The target is PepK, from Sulfolobaceae: MEKGLESIIKKALLEILEIYFGNSKTEKDFDKIYEDVKDSFGYARLDNIRKQLGMTEEQFYGRFREHIMKNYELIQGGQEGMILHGVLYGIIKKR

The starting antibody Fv, numbered sequentially along its heavy (HC) and light (LC) chains: VH: QVQLQQSGADLVRPGASVKLSCTASGFTFTNYALHWVKQRPEQGLEWIGRIQPGNGNTKYAPKFQDKATLTADTSSNTAYLQLSSLTSEDTAVYYCGRPGGVDSWGQGTTLTVSS VL: DIVMTQSQKLMSTSVGDRVSITCKASQIVDIFLAWYQQKPGQSPKPLIYLASKRLTGVPDRFTGSGSGTDFTLTINNVQSDDLADYFCLQEYSSTVTFGAGTKLELK

Structure prediction before any mutation:
Amino acid sequence: MEKGLESIIKKALLEILEIYFGNSKTEKDFDKIYEDVKDSFGYARLDNIRKQLGMTEEQFYGRFREHIMKNYELIQGGQEGMILHGVLYGIIKKR
Amino acid sequence: QVQLQQSGADLVRPGASVKLSCTASGFTFTNYALHWVKQRPEQGLEWIGRIQPGNGNTKYAPKFQDKATLTADTSSNTAYLQLSSLTSEDTAVYYCGRPGGVDSWGQGTTLTVSS
Amino acid sequence: DIVMTQSQKLMSTSVGDRVSITCKASQIVDIFLAWYQQKPGQSPKPLIYLASKRLTGVPDRFTGSGSGTDFTLTINNVQSDDLADYFCLQEYSSTVTFGAGTKLELK
């Protein structure tokens, strides 16, 4: 019983920490990393941006989905990304 | 019309340094990375590095990290490749290039390192 | 560094033929693979990016295919104007590396 309550509290604290760290990175931070990692044709991997920001998948896509959809072209591909209508979009280029 | 105009051919002695230039016109210089590539007749193409003129950020291939220095002057729309401690291995044609589009590369600069 | 291998250095062909030039990466590069053409006395010119997308002005007889580690540039209905050196390169990693090139010549 004591371990069940401890597990619930630990889960809640981890969720709060994940929200906090996700909110500490800004759209400016995202765009700066994009400019650094994009290829010579303007294409960047979302997993590379996420890892350079030091964020988990949940933090990154939760934090930046709207920013990505608004400001970037989505390209099918990659090992990780946003799933839209069953298609994986893991590559972006600035509009 | 996008253009990258490179400095003329140069002949230098071993041990010297040289600074090659690449002047941009027809586009916003600060919006695009500029890449530098070395080509020797039987060695093919080697990526030296790239610079982002808008923020000055550079990346280098490991082989060139102690050989090359990339800079840019936004007031003259000119990027520079400086090569130090020249040897005969530095004899090559050097290209600067902007990503995308047809003819996004300069005409090349021939560097000859000879006694 | 990621090594890009073009196993054929020289390919002889005839006008009208189909030619396939291959490129293999030493590590996964996803689709971050480009093909460049260089004609004698000229600077390199990009043809294909993201493994399969043609740059503007590139004839549709040039097609790129592959992902991961194995890539192919196919030239259908070869023209004399297509005689050149062809290089693959990767931009998946923080550094760019080129294949050694494949020279296409007429029989």

All structures and outcomes described here are computed predictions, and none has been checked by experiment.

## Variant 1: HC P99→V

HC P99, in CDR-H3, packed against PepK S40. With valine there, the design scored about level with the starting antibody, which remained the reference. Valine reached both S40 and F41 of the target, but the extra contact brought no evident benefit.

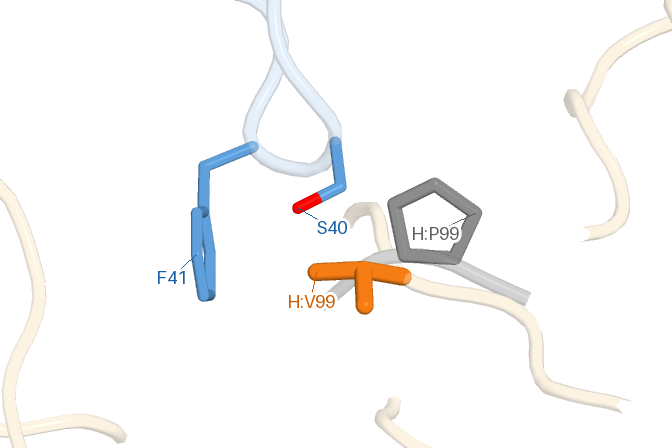
HC P99→V beside PepK S40 and F41, with the old side chain gray, the new one orange and target residues blue. The close-ups each come from a single predicted structure, whose polar contacts are dashed; the text goes by what most predictions agree on, which may be fewer bonds.

## Variant 2: HC K59→Y

In CDR-H2, HC K59 formed a salt bridge with PepK D36 and hydrogen-bonded to its backbone. Changing it to tyrosine left the score essentially unmoved, and the lysine stayed. The ring packed on D36, while HC R50 lost its own salt bridge to that residue and HC H35 and Q52 also lost contacts. Either packing compensated or these interactions contributed little.

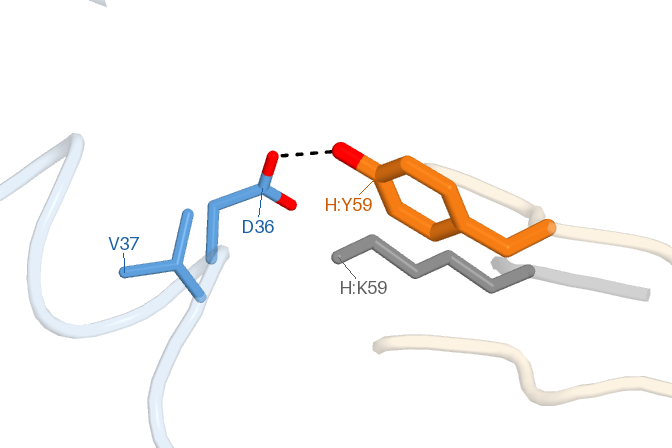
HC K59→Y near PepK D36 and V37.

## Variant 3: LC Y49→I

The framework residue LC Y49 lay against PepK F41 and Y43. The isoleucine variant was inferior by the score. It still touched both rings, but LC L55 lost contact with F41, and at PepK D36 the HC K59 salt bridge gave way to a hydrogen bond from HC N57. A broad aromatic face probably fits these rings better than a short, branched side chain.

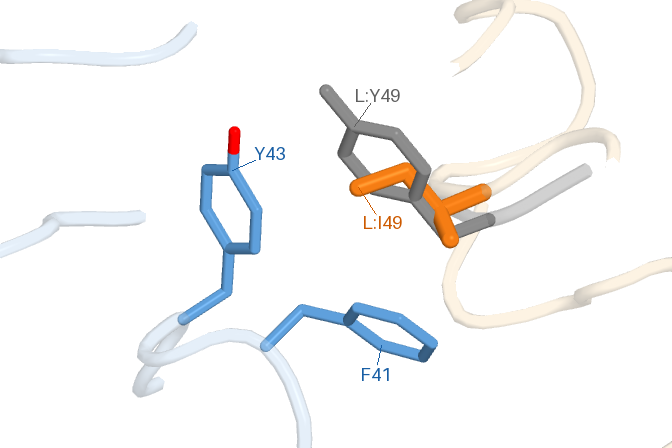
LC Y49→I against PepK F41 and Y43.

## Variant 4: HC Q52→K

HC Q52, in CDR-H2, hydrogen-bonded to the backbone of PepK E35. Lysine proved superior by the score, and this variant became the reference. It kept that bond and added a salt bridge to PepK D36. A positive charge at this acidic helix apparently outweighed the loss of bonds from HC R50 and K59 to the D36 backbone, and of HC H35 packing on PepK S40.

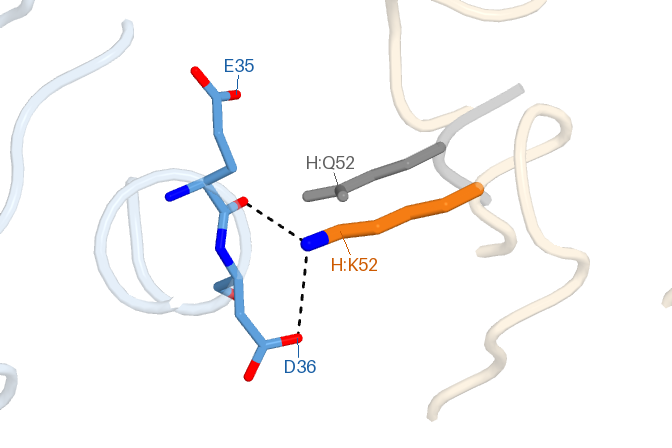
HC Q52→K beside PepK E35 and D36.

## Variant 5: LC Y92→D

LC Y92, in CDR-L3, packed against PepK R45 and bonded to it through its own backbone. By the score, aspartate was far inferior. Although its charge complements arginine, it made no stable contact with the target. It was probably too short to replace the surface that the ring offered R45.

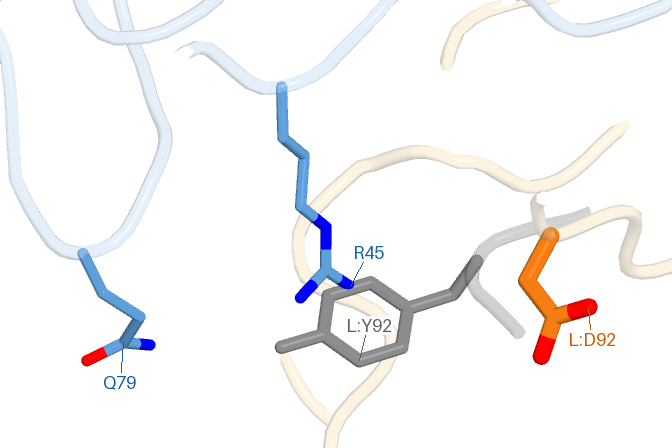
LC Y92→D near PepK R45 and Q79.

## Variant 6: LC I31→L

In CDR-L1, LC I31 made a hydrophobic contact with PepK I91. The leucine variant scored as superior and took over as the reference. Leucine touched the same residue, while LC D30 lost its hydrogen bond to the backbone of PepK G78. The contacts do not explain the gain, though the different branching may fit more comfortably.

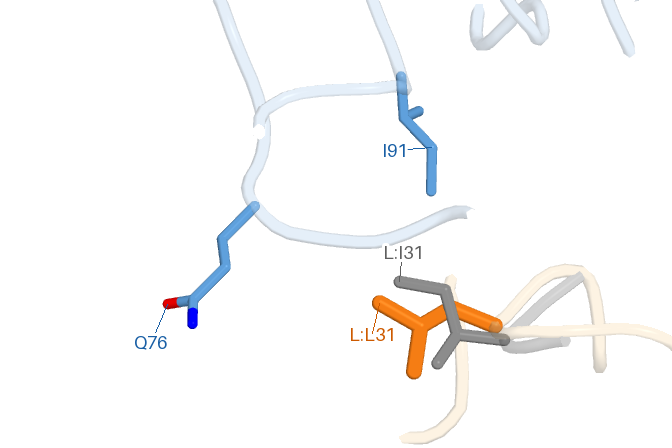
LC I31→L beside PepK Q76 and I91.

## Variant 7: LC L31→Y

The newly installed LC L31, resting on PepK I91, was next changed to tyrosine. The result was inferior by the score, so leucine stayed. Tyrosine lay against PepK G77 instead of I91, suggesting that the ring was too large for the spot an aliphatic side chain had filled.

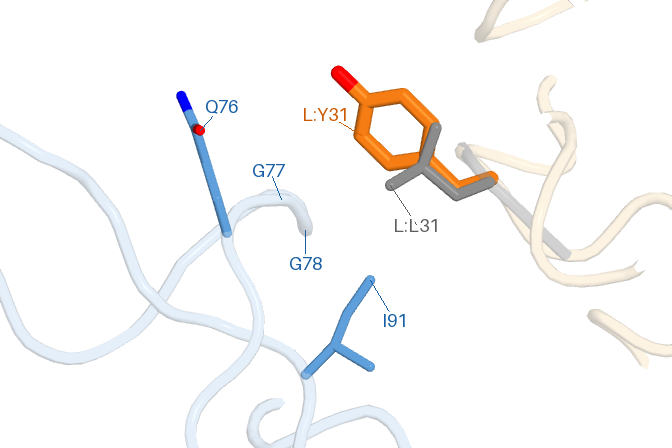
LC L31→Y among PepK Q76, G77, G78 and I91.

## Variant 8: LC E91→D

LC E91, in CDR-L3, packed on PepK D39 and S40 and hydrogen-bonded to both the side chain and backbone of S40, despite the like charge on D39. Shortening it to aspartate gave a far inferior score. The complex could no longer be placed with confidence, so its contacts cannot be interpreted. Plausibly, aspartate kept the repulsion but lacked the reach to bond with S40.

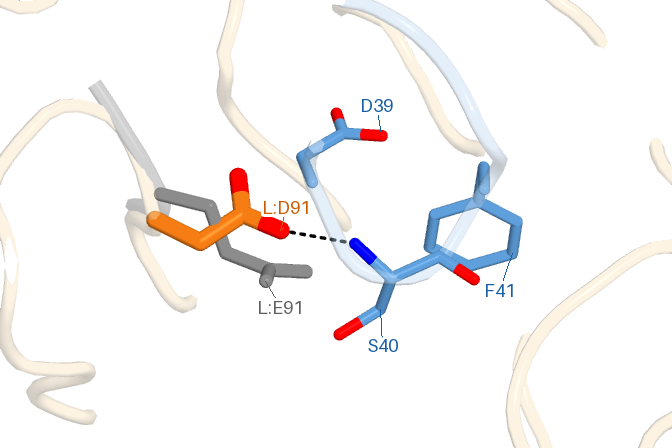
LC E91→D near PepK D39, S40 and F41.

## Variant 9: LC Y92→E

Glutamate was then tried in place of LC Y92, the ring lying against PepK R45. This variant was far inferior to the reference by the score. A salt bridge to R45 did form, and LC A34 gained contact with PepK F41, but the packing and backbone bond to R45 vanished, as did LC L31's contact with PepK I91. Charge pairing seems a poor substitute for the ring here.

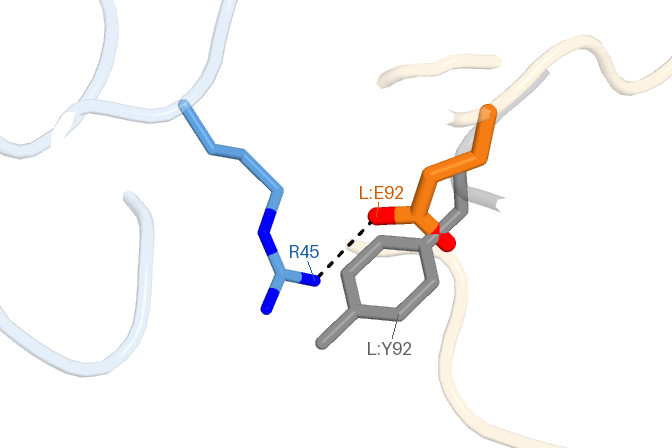
LC Y92→E beside PepK R45.

## Variant 10: LC Y92→W

Tryptophan offered a larger ring in place of LC Y92's contact with PepK R45. The score ranked it inferior, though less severely than the acids. Both the packing and the backbone bond survived, which may explain the smaller penalty. The contacts do not show why it trailed tyrosine; its bulk or the missing hydroxyl could be responsible.

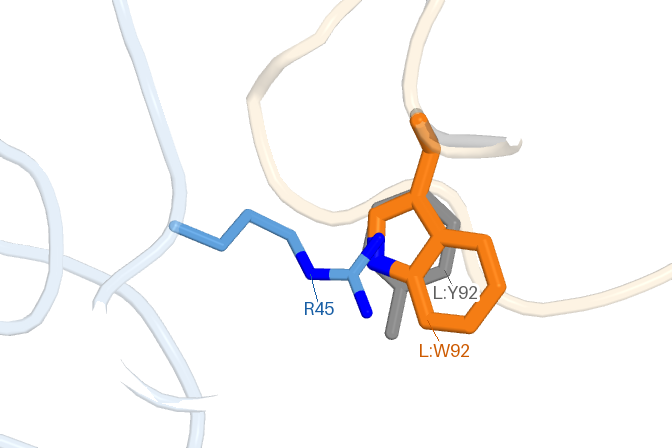
LC Y92→W against PepK R45.

## Variant 11: LC K53→R

LC K53, in CDR-L2, only grazed PepK Y43. Arginine made no real difference to the score and was not kept. It formed a salt bridge with PepK E73, and LC A34 gained contact with PepK F41. An ion pair at the edge of the interface may gain little over being solvated.

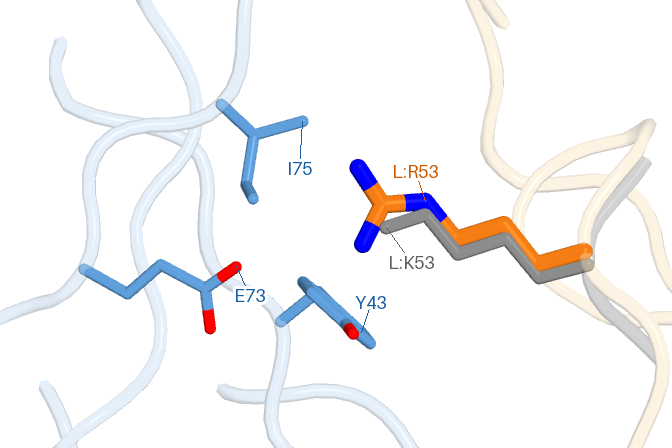
LC K53→R near PepK Y43, E73 and I75.

## Variant 12: HC P99→M

HC P99, which packed on PepK S40, was this time changed to methionine. The variant was superior by the score and became the reference. Methionine itself only brushed PepK S40 and F41, but the backbone of HC R98 now bonded to S40, and LC Y92 gained another hydrogen bond to PepK R45. The benefit was probably indirect, through a resettling of the loop. Removing proline may not suffice, since valine had been neutral in the starting antibody.

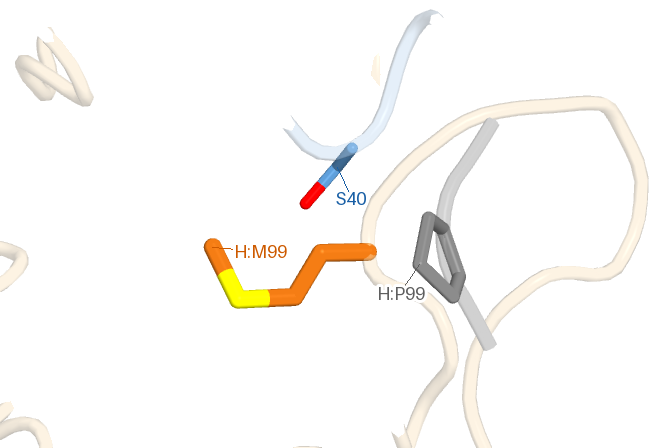
HC P99→M near PepK S40, with the old binder superposed on the new pose.

## Variant 13: HC N57→K

HC N57, in CDR-H2, made only glancing contact with PepK D36. The lysine variant scored on a par with the reference and was set aside. It formed a salt bridge to D36, perhaps a redundant one because HC K52 already paired with that carboxylate.

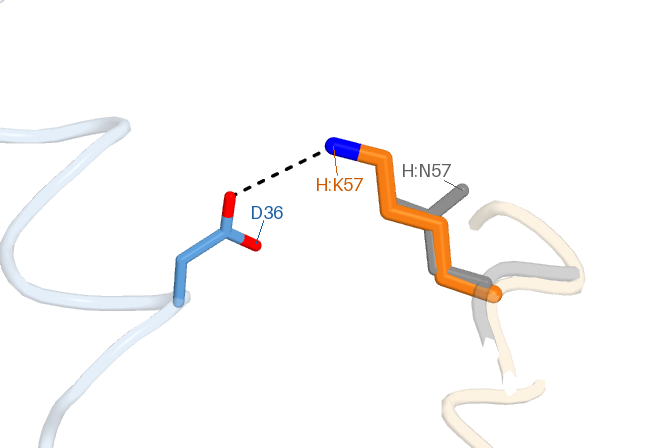
HC N57→K beside PepK D36.

## Variant 14: LC S93→N

LC S93, in CDR-L3, had no persistent contact with the target. With asparagine the score was about unchanged, and serine was retained. Asparagine hydrogen-bonded to PepK R45, but LC Y92 lost its extra bond to that arginine and LC P46 lost contact with PepK F41. The gain and losses may have cancelled.

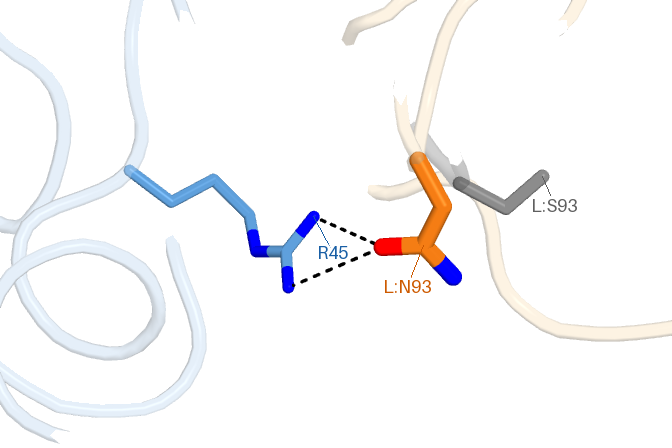
LC S93→N beside PepK R45.

## Variant 15: HC G100→L

HC G100, in CDR-H3, lightly touched PepK S40 and F41. Leucine here produced a far inferior score. It packed on F41, but LC P46 lost its contact with that ring, and both hydrogen bonds gained with HC M99 disappeared. The side chain probably crowded the site, or the loop needed a conformation that glycine adopts more easily.

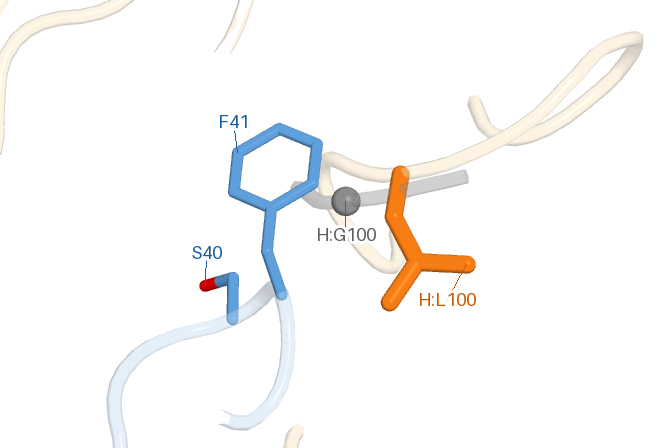
HC G100→L against PepK S40 and F41.

## Variant 16: HC N57→G

HC N57, at the fringe of PepK D36, was changed to glycine. The score was comparable, and the reference stood. Glycine made no lasting target contact. With lysine also neutral, this position appears to matter little.

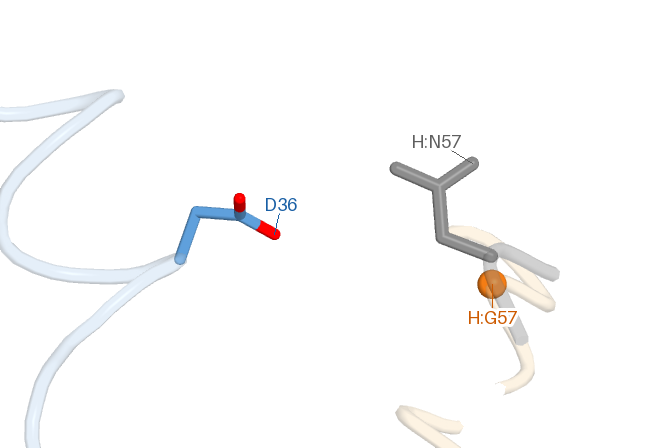
HC N57→G near PepK D36.

## The final design

The best design combined HC Q52→K/P99→M with LC I31→L. It was far superior to the start by the score, and its interface was predicted with confidence.

Its sequence: VH: QVQLQQSGADLVRPGASVKLSCTASGFTFTNYALHWVKQRPEQGLEWIGRIKPGNGNTKYAPKFQDKATLTADTSSNTAYLQLSSLTSEDTAVYYCGRMGGVDSWGQGTTLTVSS VL: DIVMTQSQKLMSTSVGDRVSITCKASQIVDLFLAWYQQKPGQSPKPLIYLASKRLTGVPDRFTGSGSGTDFTLTINNVQSDDLADYFCLQEYSSTVTFGAGTKLELK

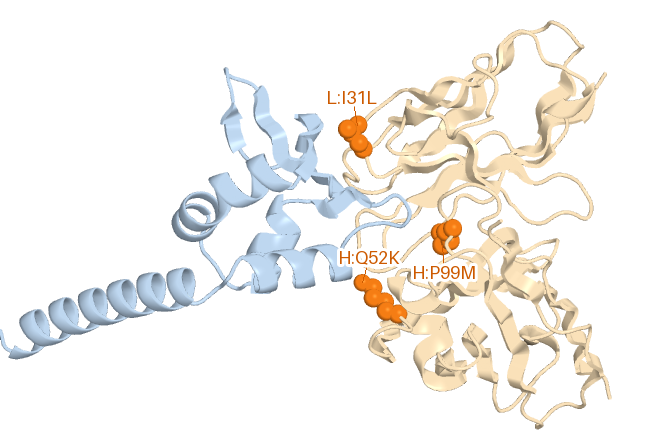
The final complex, with PepK pale blue, the antibody pale orange and the changed side chains as orange spheres.

## What PepK wants from a binder

The predictions favor a light chain that wraps the target's D39–R45 stretch. LC E91 needs glutamate's reach to bond with PepK S40, and LC Y92 is best as a tyrosine against PepK R45. PepK F41 and Y43 are covered by aromatic LC Y49, helped by LC P46, L50 and L55. LC F32, never varied, spans PepK D39, Y43, A44, R45 and I91. Beside it, leucine is preferred at LC 31, against the target's I91.

On the heavy chain, the predictions favor lysine at 52 for PepK E35 and D36, methionine at 99 and glycine at 100, with the HC R98 backbone bonded to PepK S40.

They disfavor acids or tryptophan at LC 92, a shorter acid at LC 91, isoleucine at LC 49, and bulky replacements at LC 31 or HC 100. Additional polar contacts from HC 57, LC 53 or LC 93 brought no predicted gain in binding, so preserving the fit around the target's S40, F41 and R45 comes first.